# Minibinder variants against the DUF5071 domain-containing protein from Roseibium

The target was the DUF5071 domain-containing protein from Roseibium.

Target sequence: MDPTDFLTEELAGLDWKQPKEVQASAKESIRRKIGDDLSPLMIQNLRKTQWENAAEILEGLEPSKVVQFVPDLLEWLKDMNWPGADRVKKICLNFEKHELLPDIDAKISKAREDTDEDWVEALLSLQREVKDRAN

Starting binder: SEFDKLTVEERVEVLKEALKLKPYTPERAMNIKLLIELLETGGSEESTAKFAEHVKGYDPNDPPDEAMEELEFYAKSIQRNVFNDLMAIKAQ

Folding the sequences together gives this model.
């Protein structure tokens, strides 16, 4: 059984073409129903028209749950023009340095290997901001 | 926001000025140049196709109406982000 099956109607409600009330209701319902597996809210499991609302849900969850998905969040930064990317960067800036820097280093290496210059730039920018803050 | 008040012509001038002032990556610079062409032609079929082929966030496998909305969102996001780049440069 697909792990997103019990959220199918709620996930459909995240589409930005839905009425605002439907979007708000879907976000609240998912926030209440989603457990520890946040994979249904990651970009590989959603359409782009759902990404901004998914990022909003993640922003409202406990950081200790969301930090388990840092590698997926860093994939969302491949293009800072993507829906939700700015919000995901903000979410990442709320994690502790030790929770984030090793994954950033790994993704920079991958982005350089893939010659993904925009992704390298976004990851380096996040890395600088993380290192410069006083947490 | 200040960006939302800009005319299409003003947005084109922002894009052109930012290209002169900021050393964008070659891919990002090309996307901006193709977006300028798209805006200057009023969204001609040819300029839209060129822009769509170059943008990283566009998914041609989406249904046609959804793909068009994604392309429009992406184009607007580039314009806003470039506007922010230019404002940051001028604030220095």

Every verdict on binding came from a computed assessment of a modelled interface, so neither structures nor outcomes were measured.

## The binder's central loop and helix 4

The first step, Y58->E in the loop before helix 4, made predicted binding far weaker than that of the starting design, which remained the incumbent. The tyrosine had only grazed target K48, yet the glutamate variant could not be placed reliably on the target. So light a contact did not explain the loss, though the ring may have supported the loop's shape.

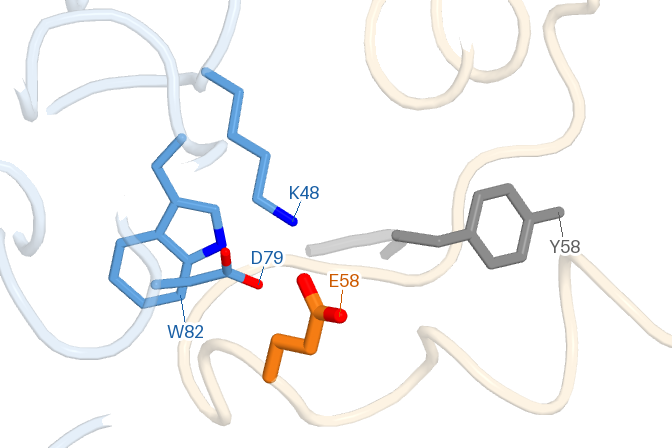
Y58->E laid onto the earlier pose, with the old side chain in gray, the new one in orange, and target K48, D79 and W82 in blue. Throughout, dashed lines are the polar contacts of just the one model drawn; a bond that most other predictions lack is treated as absent in the text.

I78->L, in helix 4, scored far above the start and became the incumbent. Isoleucine had hardly reached target N81, whereas leucine rested against it and made a backbone hydrogen bond to it. Elsewhere, binder R28 gained a salt bridge to target D79, binder K56 a backbone hydrogen bond to target W82, and the binder's own N81 a hydrogen bond to the backbone of target M80, although some other contacts lapsed. Since the two side chains differ only in branching, leucine probably let the helix settle better against this target loop.

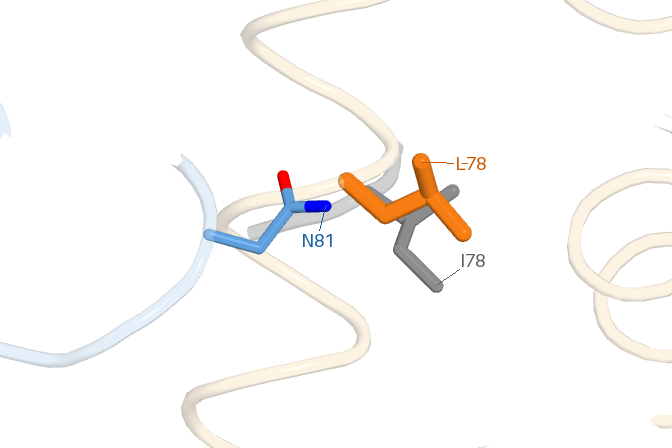
I78->L beside target N81.

With D62->E, in the central loop, predicted affinity was lower, and the edit was dropped. Aspartate had formed a salt bridge with target R47, which glutamate merely brushed, and binder L78 lost its backbone hydrogen bond to target N81. The charge was unchanged, so the extra methylene seemed to put the carboxylate out of position.

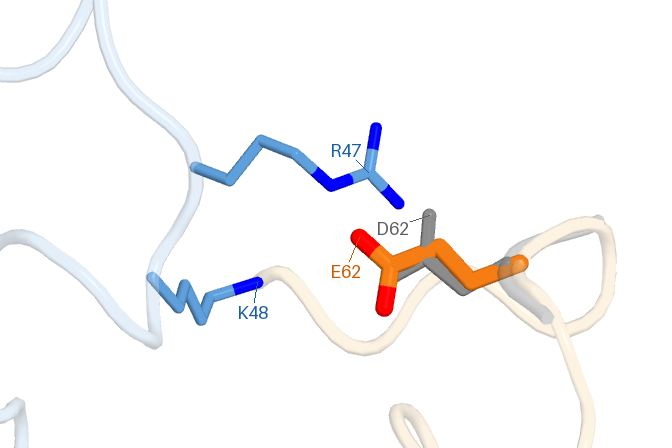
D62->E with target R47 and K48.

E66->K, in helix 4, was computed to be strongly unfavorable. The glutamate had paired with target R47 and leaned on target T49, while the lysine variant gave no dependable bound structure. Reversing the charge likely turned attraction into repulsion at this basic patch.

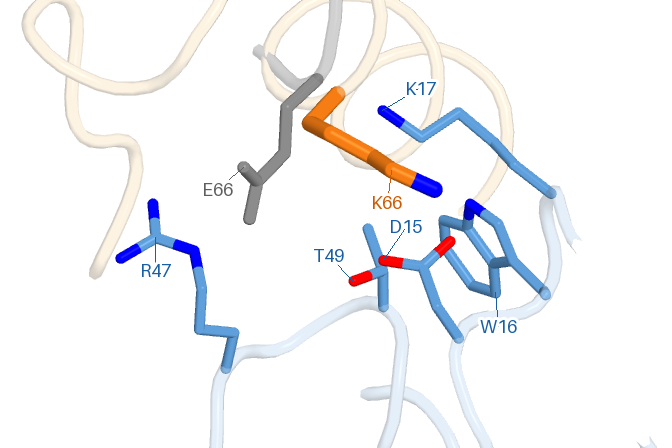
E66->K laid onto the earlier pose, near target D15, K17, R47 and T49.

Two turns along the helix, F73->V scored far below the incumbent. Phenylalanine had lain against target W16 and P83. Valine kept those neighbors and also touched target K48 and T49, but binder G57 lost its backbone hydrogen bond to K48 and binder E66 its contact with T49. The small, branched side chain apparently shifted the binder without replacing what a flat ring had supplied.

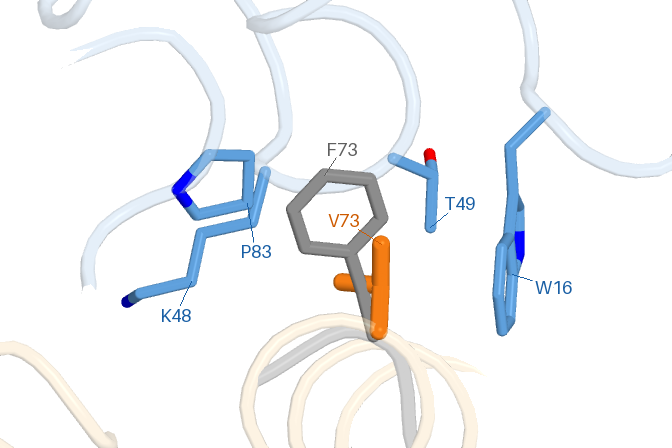
F73->V, with the old binder laid onto the new pose, among target W16, K48, T49 and P83.

## The binder loops facing target D116 to D118 and K48

The predicted effect of T25->H, just before helix 2, was strongly negative. Threonine had touched target E117 and hydrogen-bonded to target D118. Histidine bonded to E117 instead, and binder S77 lost its hydrogen bond to the backbone of target N81. A short hydroxyl side chain may have suited the distance to D118 better than a ring.

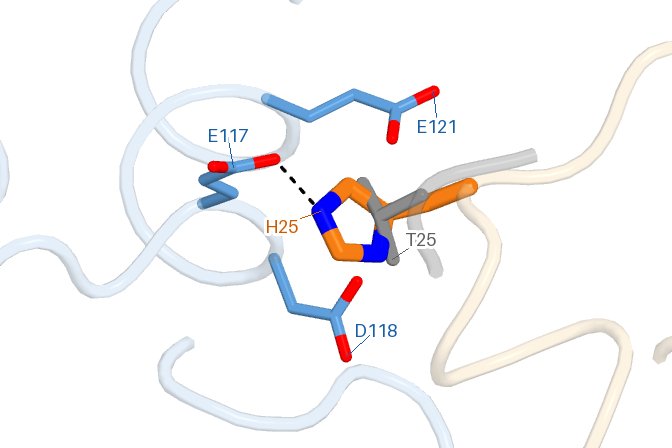
T25->H facing target E117, D118 and E121.

Predicted binding was much weaker after G57->Q in the central loop. Glutamine preserved the backbone hydrogen bond to target K48 and added packing there, but neighboring binder K56 lost its packing against target K78 and W82 and its backbone bond to W82. Glycine, which needs little room and permits unusual backbone angles, probably allowed the loop to position that lysine.

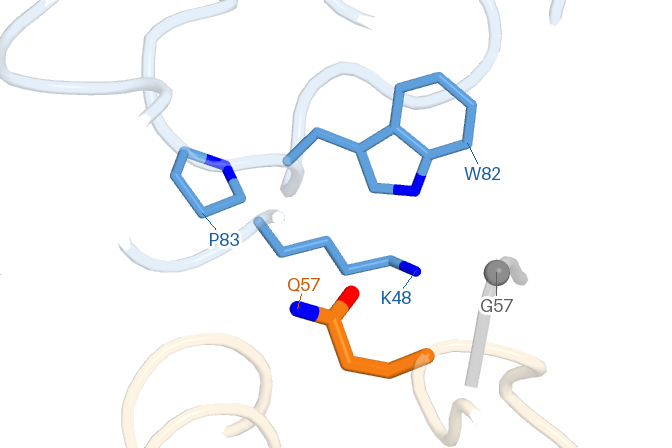
G57->Q, with the old binder laid onto the new pose, near target K48, W82 and P83.

K56->L, in the same loop, gave a far lower predicted affinity. Besides its contacts with target W82, the lysine had made a salt bridge to target D116 and a hydrogen bond to the backbone of target K78. No trustworthy pose emerged with leucine, presumably because a hydrocarbon side chain could supply neither polar interaction. The incumbent still carried only I78->L.

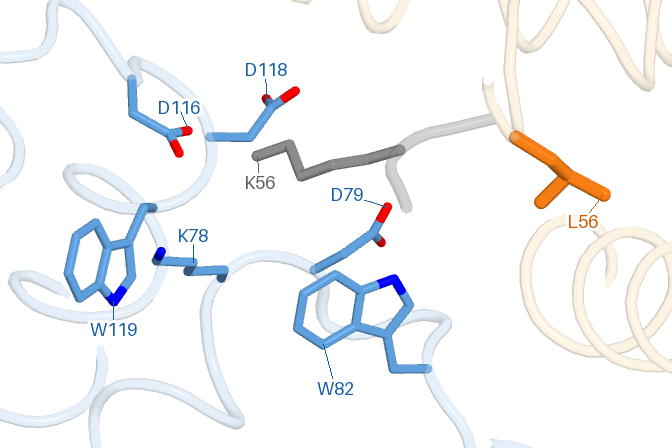
K56->L laid onto the earlier pose, among target K78, D79, W82 and D116.

## Helix 4 opposite target W16, K17 and K48

E69->A was computed to be favorable and was carried forward. Glutamate had hydrogen-bonded to target W16 and lain alongside target K17, whereas alanine simply sat against W16. Binder S77 also moved its hydrogen bond from the backbone of target N81 to the side chain. A small, uncharged residue may have fitted beside the indole without the cost of partly desolvating an acid.

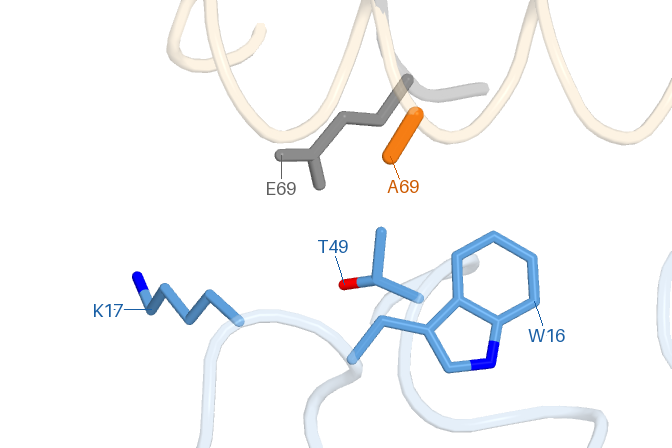
E69->A with target W16, K17 and T49.

The next step, E66->D, scored far below this new incumbent. Here glutamate had formed salt bridges with target K17 and R47 and touched target T49. Aspartate managed only a packing contact with K17, and new contacts elsewhere did not compensate. Together with the lysine result, this suggested that position 66 needed both a negative charge and the reach of glutamate.

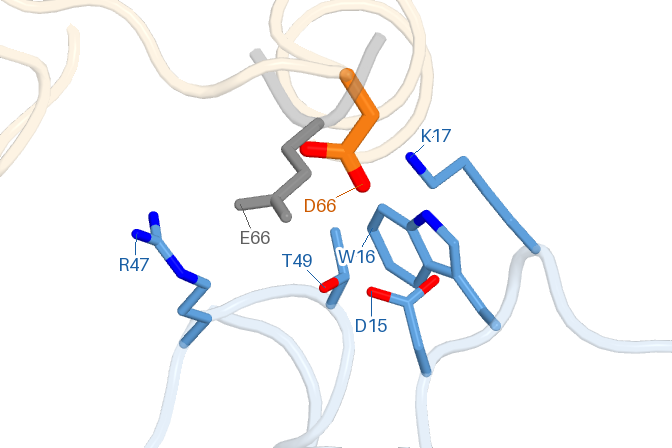
E66->D near target D15, K17, R47 and T49.

Predicted affinity was higher with E70->F, which joined the incumbent. Glutamate had lain against target K48 and formed a salt bridge with it. Phenylalanine gave up the bridge, stayed against K48 and extended to target W82 and P83. Covering tryptophan, proline and the hydrocarbon stem of lysine was plausibly worth more than an ion pair competing with water.

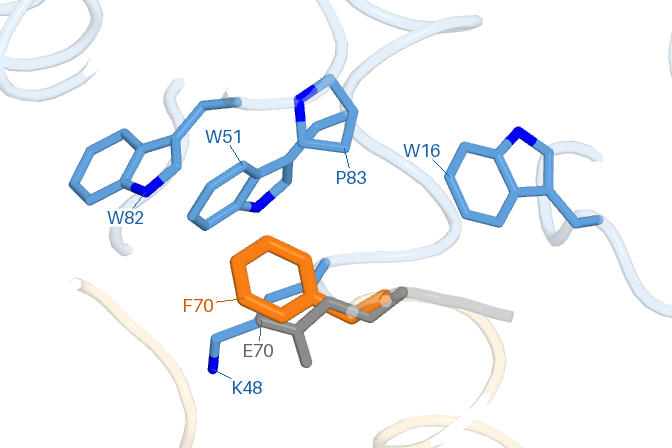
E70->F among target W16, K48, W51, W82 and P83.

## Helices 1 and 2 and the contact face of helix 4

R28->M, in helix 2, left predicted binding about the same and was not kept. Arginine had formed a salt bridge with target D79 and touched target D118, and methionine retained only the latter contact. Binder E27 no longer sat near the like-charged target D116, so either the bridge contributed little or reduced repulsion offset its loss.

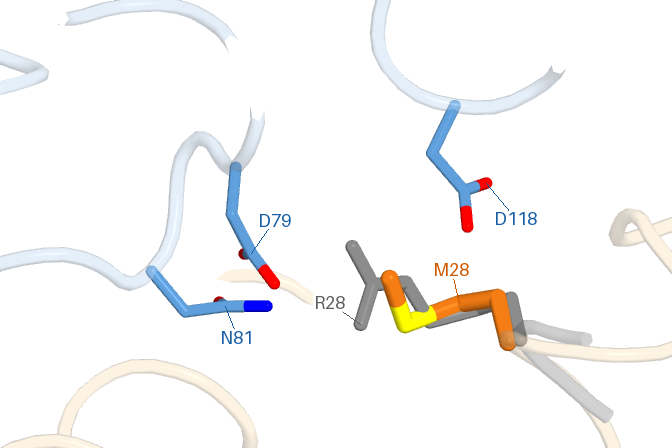
R28->M with target D79, N81 and D118.

In helix 4, A69->S scored level with the incumbent, and alanine stayed. Serine held the contact with target W16 and added a hydrogen bond to it. Glutamate had also made such a bond, so small size or lack of charge seemed to matter more here than hydrogen bonding.

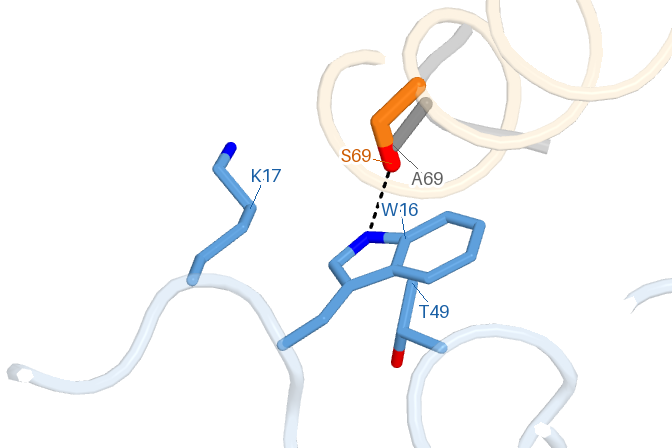
A69->S beside target W16, K17 and T49.

P26->K, at the start of helix 2, was computed to be neutral and was set aside. Proline had only skimmed target E117, and lysine found no lasting partner. Placing a positive charge near this acidic patch was not enough to produce a salt bridge.

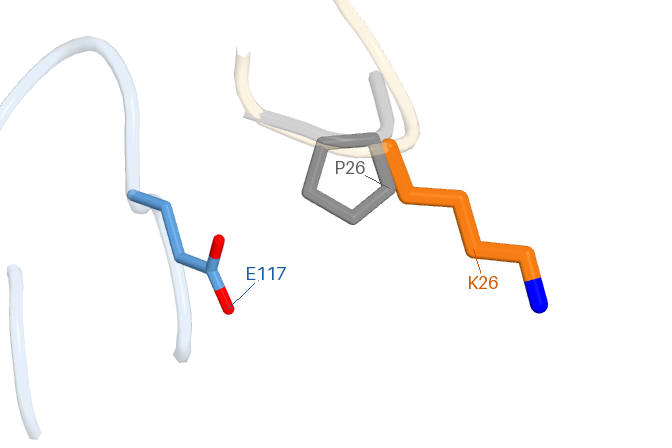
P26->K near target E117.

For S77->V, in helix 4, predicted affinity was essentially unchanged, and serine was retained. Valine still lay against target N81 but lacked serine's hydrogen bond, and binder L78 lost its backbone bond to the same residue. Those bonds appeared dispensable, or else valine's added nonpolar surface made up for them.

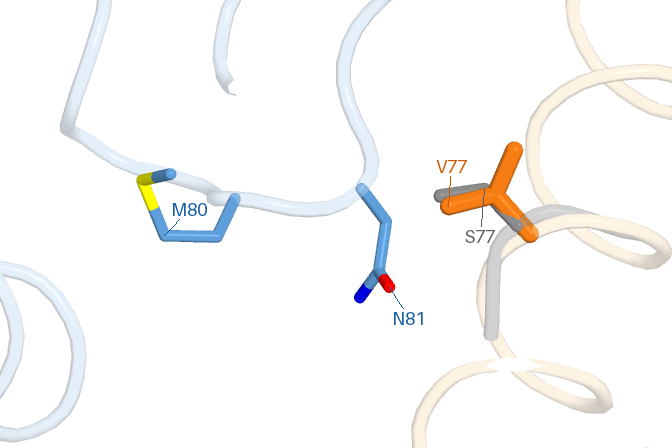
S77->V with target M80 and N81.

K20->E, in helix 1, had no appreciable predicted effect and was not adopted. Neither side chain made persistent contact with the target, which probably explained why a charge reversal was tolerated.

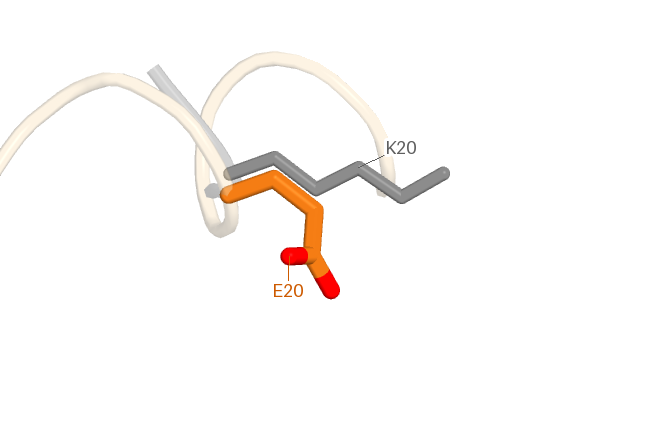
K20->E, with no target residue close enough to be drawn.

F73->H, in helix 4, scored about even with the incumbent, which kept phenylalanine. Histidine remained against target W16 and P83, lost the contact with target W82 and hydrogen-bonded to the backbone of target N81. Binder D65 also gained a salt bridge to target K17. Set beside the valine result, this suggested that a flat aromatic ring mattered more than hydrophobicity alone.

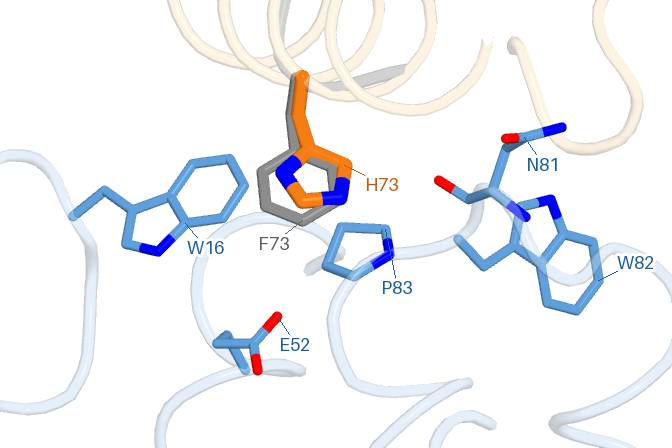
F73->H among target W16, E52, N81, W82 and P83.

## The whole interface

The best design of the series carried I78->L + E69->A + E70->F. Its predicted binding was far stronger than that of the start, and its interface was modelled with confidence.

Final binder: SEFDKLTVEERVEVLKEALKLKPYTPERAMNIKLLIELLETGGSEESTAKFAEHVKGYDPNDPPDEAMAFLEFYAKSLQRNVFNDLMAIKAQ

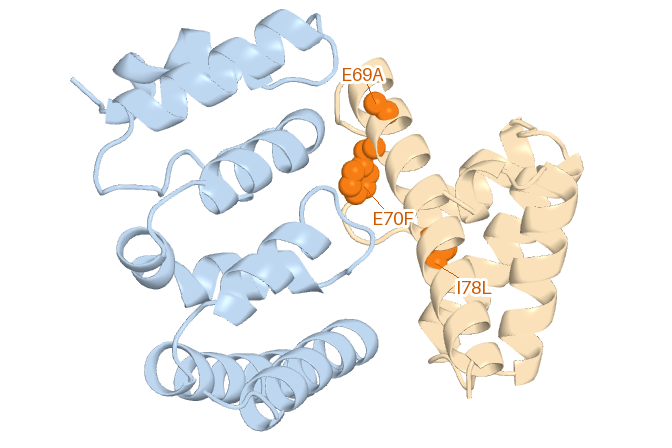
The final complex, with the target in pale blue, the binder in pale orange, and the side chains that differ from the start as orange spheres.

The predictions favored a helix 4 that covered target W16, W82 and P83 with rings: phenylalanine at binder position 70, and phenylalanine or histidine at 73. They preferred alanine or serine at 69 and leucine at 78, against target N81. Binder Y74 contacted target D79, N81 and W82 but was never varied, so its contribution went untested.

Around that core, the predictions favored polar side chains of particular lengths: binder D62 and E66 for target R47, binder K56 for target D116 and the K78 backbone, and binder T25 for target D118. The central loop fared best with G57 and Y58 intact, while binder positions 20, 26, 28 and 77 each tolerated the one edit tried. The changes computed to be worth avoiding were resizing the acids at 62 and 66, reversing the charge at 66, removing the charge at 56, adding bulk at 25 or 57, and giving up the ring at 58 or 73.